Side-chain swaps in a minibinder against a Shewanella HPt domain

The target is an HPt domain-containing protein from an unclassified Shewanella: MINITALSDMFDGDTECVKELLGLYLECNADAATTIEAHYSTQDTEALFHVFHTLSGSLSNLCEEDAVPLIREAEGISKKGEMPSRQQIDVIQQHLSKIAEQVSLSV

The starting design is a minibinder of 86 residues: MRSFLPSLMQRLFELFSEVTYAFDDEDFDEDDEEIYEEVVKFLDEYEDEIQELYEELKREGNSPGLRIFRVFMERVGEFIFKVEEQ

This is the structural model for those sequences.
């Protein structure tokens, strides 16, 4: 889950900046879970690495603390040319669903 | 030109996200170089559009958008500087 309080503090309590930034996250990452599934299905570790790298960066910048460590772990596996486990993918996709719901309610 | 691109702010957010971890790792690697080439190519290709976005944000008095734009450009600029010092 995104730590909204920490994110707001980074912007000196500017809630309009926070809302706009969350909106950009949602617009850019609406299809992230689907994209991950597609790349997993084709065993495309290079594409998985790229998606996880950008996604973990996006969420880290938004003060997300629960999914980021899991995404970075899967990123490291993908960077080696290996496939993350099905369970790792499932957990990441579950977190992304909850984050998308959180962001949608906050914008 | 603009009508067939994603929002330029969205593209800048994506670059901002891609370069985030370059500052956490002490080691420059092949992935950082590939990202650098992508970033420089994008900034060169869309230089005029980025300048126009900046001027439009100022003209509209859009403080949240302008603040976010500056955060994105500063992060990307710091990444470029870091890579070019390698």
């Amino acid at each position: 889950m995104i730590n909204i309080t920490a994110l707001s503090d980074m912007f000196d309590g500017d809630t309009e900046c926070v809302k706009e930034l969350l909106g950009l996250y949602l617009e850019c990452n609406a299809d992230a879970a689907t994209t991950i599934e597609a790349h997993y299905s084709t065993q495309d570790t290079e594409a998985l690495f790229h998606v996880f790298h950008t996604l973990s960066g996006s969420l880290s910048n938004l003060c997300e603390e629960d999914a980021v460590p899991l995404i970075r772990e899967a990123e490291g596996i993908s960077k080696k040319g290996e496939m993350p486990s099905r369970q790792q993918i499932d957990v990441i996709q579950q977190h992304l669903s909850k984050i998308a719901e959180q962001v949608s309610l906050s914008v | 030109m603009r009508s067939f691109l994603p929002s330029l702010m969205q593209r800048l957010f994506e670059l901002f996200s891609e370069v985030t971890y370059a500052f956490d790792d002490e080691d420059f690697d092949e992935d950082d170089e590939e990202i650098y080439e992508e970033v420089v190519k994008f900034l060169d290709e869309y230089e005029d559009e980025i300048q126009e976005l900046y001027e439009e944000l100022k003209r509209e008095g859009n403080s949240p958008g302008l603040r976010i734009f500056r955060v994105f450009m500063e992060r990307v600029g710091e990444f470029i500087f870091k890579v070019e010092e390698q």

The site is mostly helical. Target L21, L24, Y25 and C28 form a hydrophobic patch, bordered by acidic D12, D14, E20 and E27. A polar stretch around target T54, S58 and N61 leads on to F49, H50, H53 and the charged R72, E75 and K79. Binder helix 1 spans the patch and the polar stretch, helix 2 lies near target H53, and helix 3 covers the area around target C17.

All structures and outcomes here are computed, and none has been measured in an experiment. Each variant is built on and compared with the current lead, the best design up to that point.

Does the pair N62Q and R75Y help or hurt?

Prediction: It hurts. Binder position 62, in a loop, has no steady contact with the target in either form. On helix 3, R75 donates a hydrogen bond to target N61, whereas tyrosine only grazes that residue. Losing the bond may contribute, although contacts also shift elsewhere and the swaps cannot be judged separately. The starting design remains the current lead.

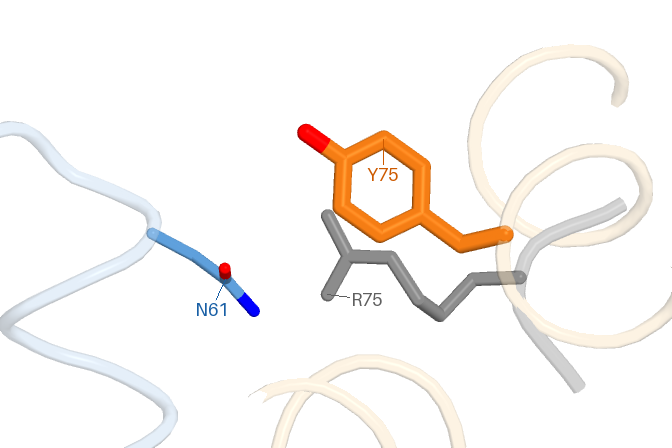
R75Y beside target N61, with the old side chain in gray, the new one in orange and the target in blue. These views use one predicted model apiece and draw its polar contacts as dashes; some don't hold up in repeat predictions, and the text doesn't count them.

Would S17D with E18Q hurt how this binder sticks to the target?

Prediction: Yes, it is expected to hurt badly. In the current lead, these helix 1 residues make hydrogen bonds, S17 to target S58 and E18 to target H50 and, through a backbone bond, H53. The variant cannot be placed reliably on the target. A charged aspartate may fit poorly where a small serine sits against the target helix, but E18Q could share the blame. Both swaps are dropped.

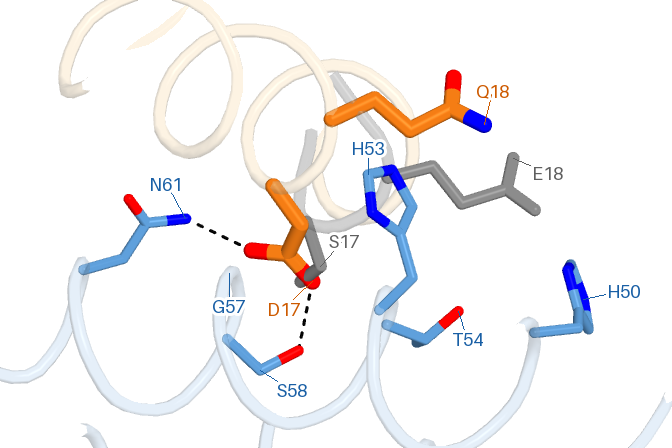
S17D and E18Q with target H50, H53, T54, G57, S58 and N61.

Is the P64A variant a gain, a loss or neutral for binding?

Prediction: A gain. Alanine rests against target E16 and C17 just as proline does, so the contacts do not explain the result. One possibility is that alanine, which readily adopts a helical shape, suits this part of binder helix 3 better. P64A joins the current lead.

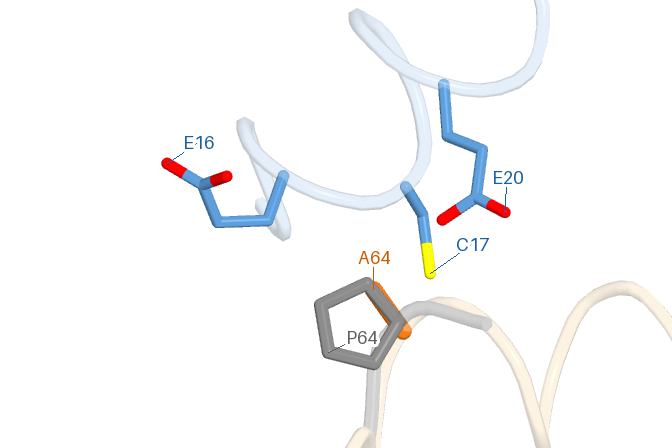
P64A with target E16, C17 and E20.

Suppose F16W and Y21K go in together. What happens to binding?

Prediction: Modelled binding increases. On helix 1, F16 touches only target N61. The larger tryptophan keeps that contact, adds a backbone hydrogen bond to it and reaches the hydrophobic target L21. At binder position 21, tyrosine lies against target S56, G57, S60 and R72 and hydrogen-bonds to S60. Lysine instead runs along target H53 and R72 and forms a salt bridge with E75.

Wider packing and charge pairing could each contribute. The gain comes even though binder R75 loses its bond to target N61, which suggests that bond is dispensable here. Both swaps are carried forward.

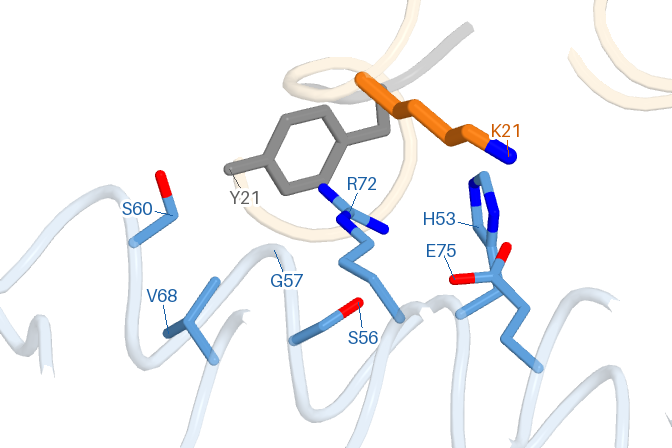
Y21K with target H53, S56, G57, S60, R72 and E75.

Does F13V help or hurt?

Prediction: It hurts severely. F13 reaches from helix 1 into the hydrophobic patch, touching target L21, L24, Y25, C28 and S58. With valine, no trustworthy bound arrangement emerges. Valine is hydrophobic too, but it is probably too short to fill the space the ring occupies. The current lead keeps F13.

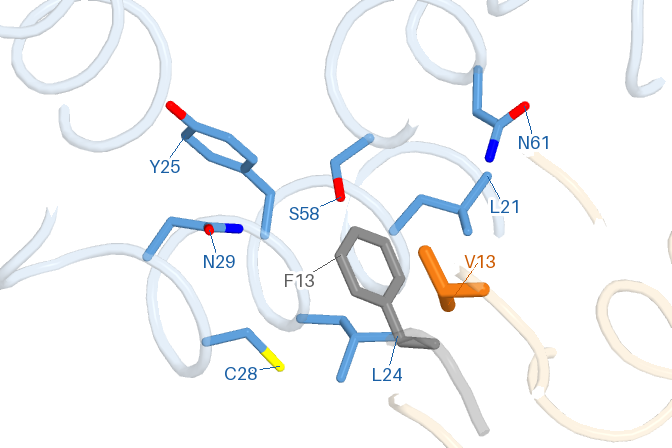
F13V among target L21, L24, Y25, C28 and S58.

Would I68V weaken the binder's hold on the target?

Prediction: No, it likely has no real effect. Valine is one carbon smaller, yet from helix 3 it still meets target C17, E20 and L21. Some contacts fade elsewhere, including the hydrogen bond from binder S17 to target S58, without a clear cost. The swap is not adopted.

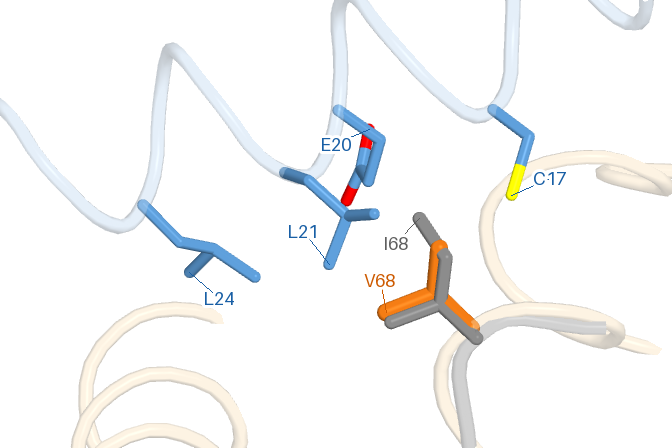
I68V with target C17, E20, L21 and L24.

Does W16F with E26P count as a gain, a loss or neutral?

Prediction: A loss. Returning binder position 16 to phenylalanine preserves packing against target N61 but gives up the backbone bond and the reach to target L21. Binder R75 regains its bond to target N61, which does not make up the difference. The result fits a preference for tryptophan, but proline at loop position 26 could also distort the binder, although neither residue there holds a target contact. Neither swap is kept.

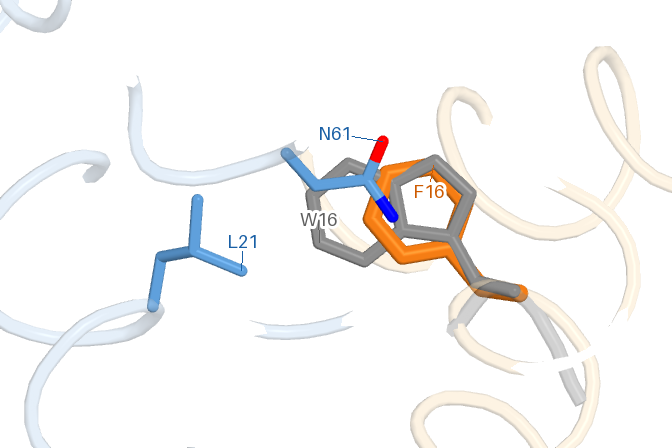
W16F beside target L21 and N61.

What happens to binding if W16L is introduced alone?

Prediction: Computed binding falls sharply. Tryptophan spans target L21 and N61, while the leucine variant has no dependable docked position. Since phenylalanine also supports a defined complex, this position seems to need a broad aromatic face as well as hydrophobicity. W16 stays.

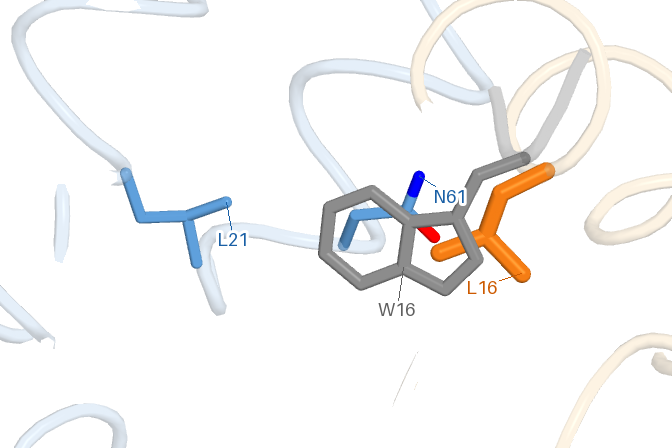
W16L beside target L21 and N61.

Does combining M9W and E14Y help or hurt?

Prediction: It hurts. Both sit on helix 1. Tryptophan at position 9 touches target L24, as methionine does, so its bulk finds no new partner. Tyrosine at position 14 contacts target T54 in place of C28, while binder S17 and E18 lose their packing against T54. The tyrosine may crowd its neighbours, though either swap could be responsible. The current lead is unchanged.

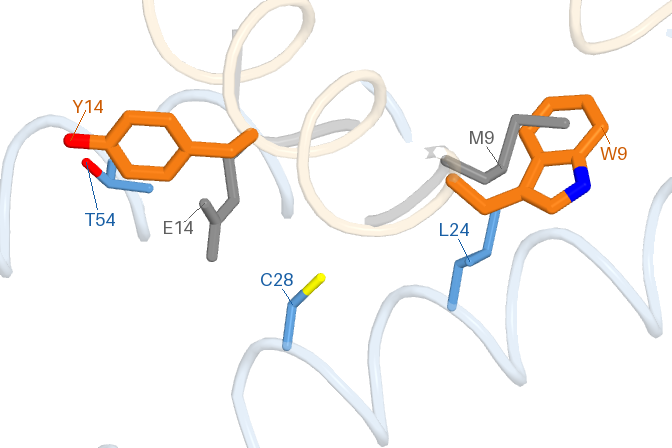
M9W and E14Y with target L24, C28 and T54.

Would P6R together with D31Y hurt binding?

Prediction: No, it should actually help. P6 on helix 1 has no lasting target contact, but arginine forms salt bridges with target E20 and E27 and lies against L24. Its long stem and positive tip suit a hydrophobic patch edged with acids.

On helix 2, D31 touches target F49 and makes a salt bridge with K79. Tyrosine trades that bridge for packing among the rings of target F49, H50 and H53, with a hydrogen bond to H50. Either swap or both could supply the gain, and both enter the current lead.

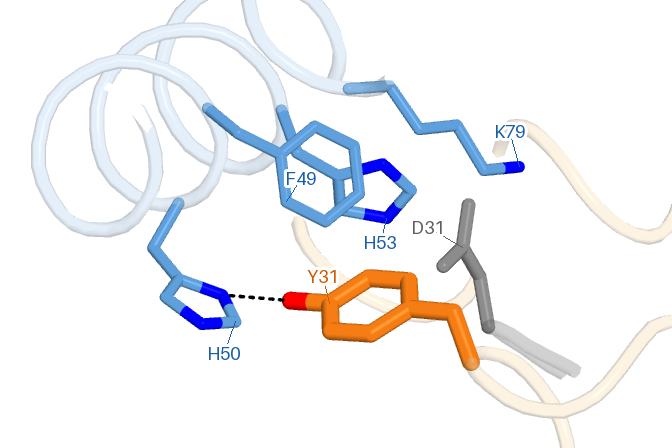
D31Y with target F49, H50, H53 and K79.

Made on the current lead as it now stands, is I68V a gain, a loss or neutral?

Prediction: Neutral again. Valine retains isoleucine's contacts with target C17, E20 and L21, and binder F13 once more loses touch with target L21. This small trim appears tolerated in both backgrounds, but it brings no benefit, so I68 remains.

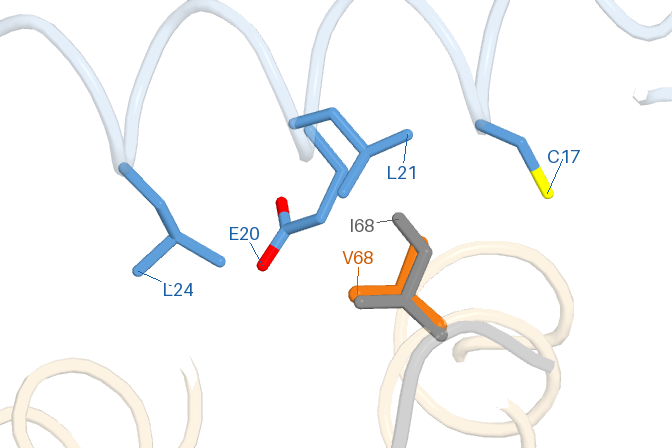
I68V beside target C17, E20, L21 and L24.

Suppose the swap is I35V. What happens to binding?

Prediction: Binding is expected to stay put. Shortening this helix 2 side chain removes its contact with target H53. Elsewhere, binder T20 picks up target G57, and binder D24 pairs with target R72. The lost contact may be minor, or these additions may offset it. The current lead keeps I35.

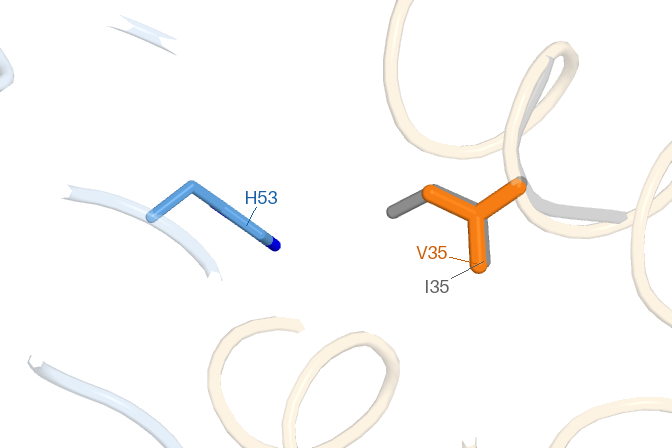
I35V beside target H53.

Does F13L with E18W help or hurt?

Prediction: It hurts. Leucine at binder position 13 still touches target L24 and C28 but no longer reaches L21, Y25 or S58. Tryptophan at position 18 keeps glutamate's contacts with target H53 and T54 and adds a hydrogen bond to T54. In light of F13V, poorer filling of the patch is the likelier cause, though E18W is not tested alone. Both are discarded.

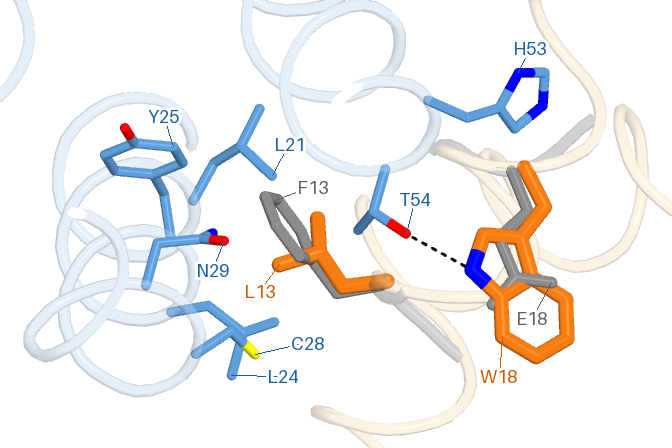
F13L and E18W with target L21, L24, Y25, C28, H53 and T54.

Would T20N with I68R hurt how the binder sticks?

Prediction: Yes, the predicted loss is large. On helix 1, asparagine keeps threonine's contacts with target N61, adding packing against G57 and a hydrogen bond to R72. Arginine at binder position 68 meets the same target residues as isoleucine: C17, E20 and L21. Meanwhile, binder R6 loses its salt bridge to target E20 and its contact with L24.

The contacts at the swapped positions do not explain such a drop. Placing a charge against the hydrophobic target L21 may be costly and may disturb binder R6, but T20N cannot be cleared. Neither swap is retained.

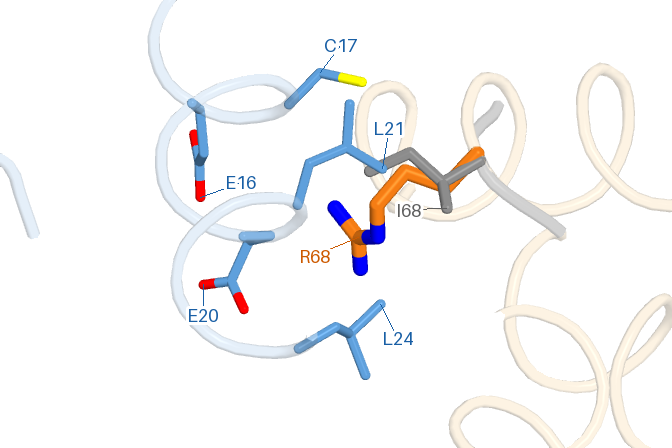
I68R with target E16, C17, E20, L21 and L24.

Is R67Q best labelled a gain, a loss or neutral?

Prediction: Neutral. R67 on helix 3 forms salt bridges with target D12 and D14, hydrogen-bonds to the backbone of F11, and lies against F11 and C17. Glutamine keeps only the contact with target C17. Charge pairs at the edge of a site compete with water, which may explain why losing them matters so little. The swap is not carried forward.

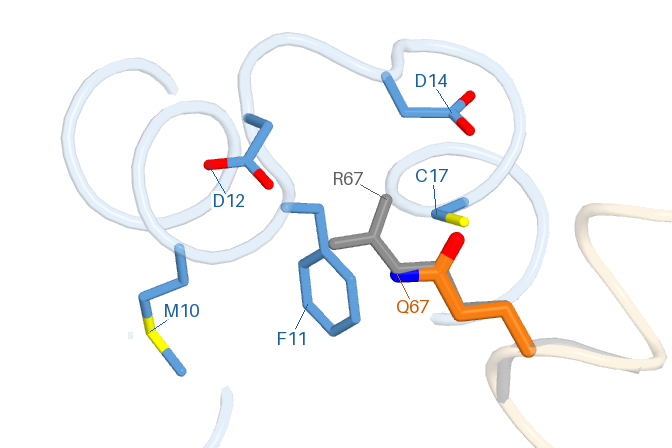
R67Q with target M10, F11, D12, D14 and C17.

If L15A and K21R are introduced together, what happens to binding?

Prediction: Modelled binding stays about the same. Position 15 on helix 1 does not steadily engage the target as either residue. In the current lead, K21 lies against target H53 and R72, though its earlier salt bridge to E75 is no longer seen. Arginine keeps that packing and makes the bridge, but also brings its positive charge close to target R72. Attraction and repulsion may roughly cancel, and neither swap is adopted.

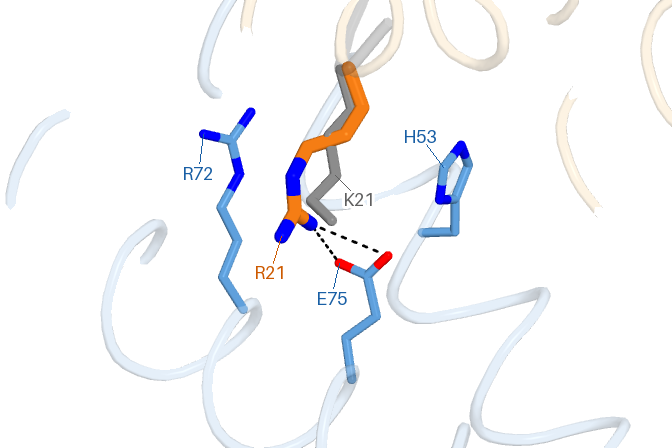
K21R with target H53, R72 and E75.

The best design overall carries P6R, F16W, Y21K, D31Y and P64A, and is predicted to bind far better than the start, with a confidently modelled interface: MRSFLRSLMQRLFELWSEVTKAFDDEDFDEYDEEIYEEVVKFLDEYEDEIQELYEELKREGNSAGLRIFRVFMERVGEFIFKVEEQ

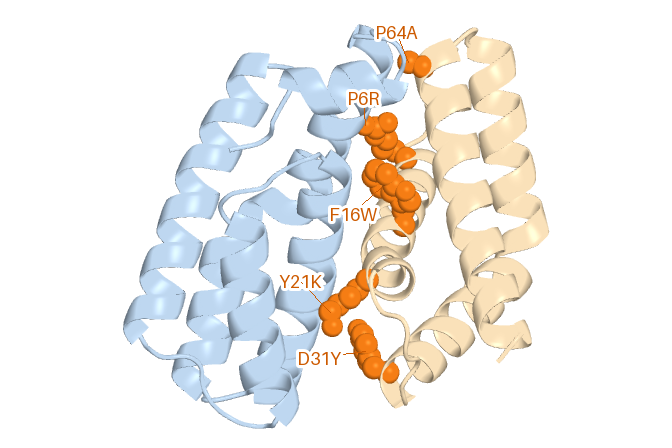
The whole final complex, with the target in pale blue, the binder in pale orange and the side chains that differ from the start as orange spheres.

Against this target, the predictions favor an aromatic core on binder helix 1: phenylalanine at position 13 to fill the hydrophobic patch, and tryptophan at 16 to span target L21 and N61. On helix 3 they favor alanine over proline at 64, and accept isoleucine or valine at 68. Around the core, they favor arginine at 6 between target E20 and E27, lysine or arginine at 21 near target E75, and tyrosine at 31 against target F49, H50 and H53, though the evidence for these three comes from paired swaps. Binder positions 35 and 67 can shed contacts at little predicted cost.

The clearest thing to avoid is a smaller, nonaromatic side chain at binder position 13 or 16. The predictions also strongly disfavor the pairs that put a charge at the closely packed positions 17 and 68, and disfavor added aromatic bulk at 9 and 14 together. Overall, they favor keeping the centre well filled and uncharged, with charged side chains placed where they can reach opposite charges at the rim.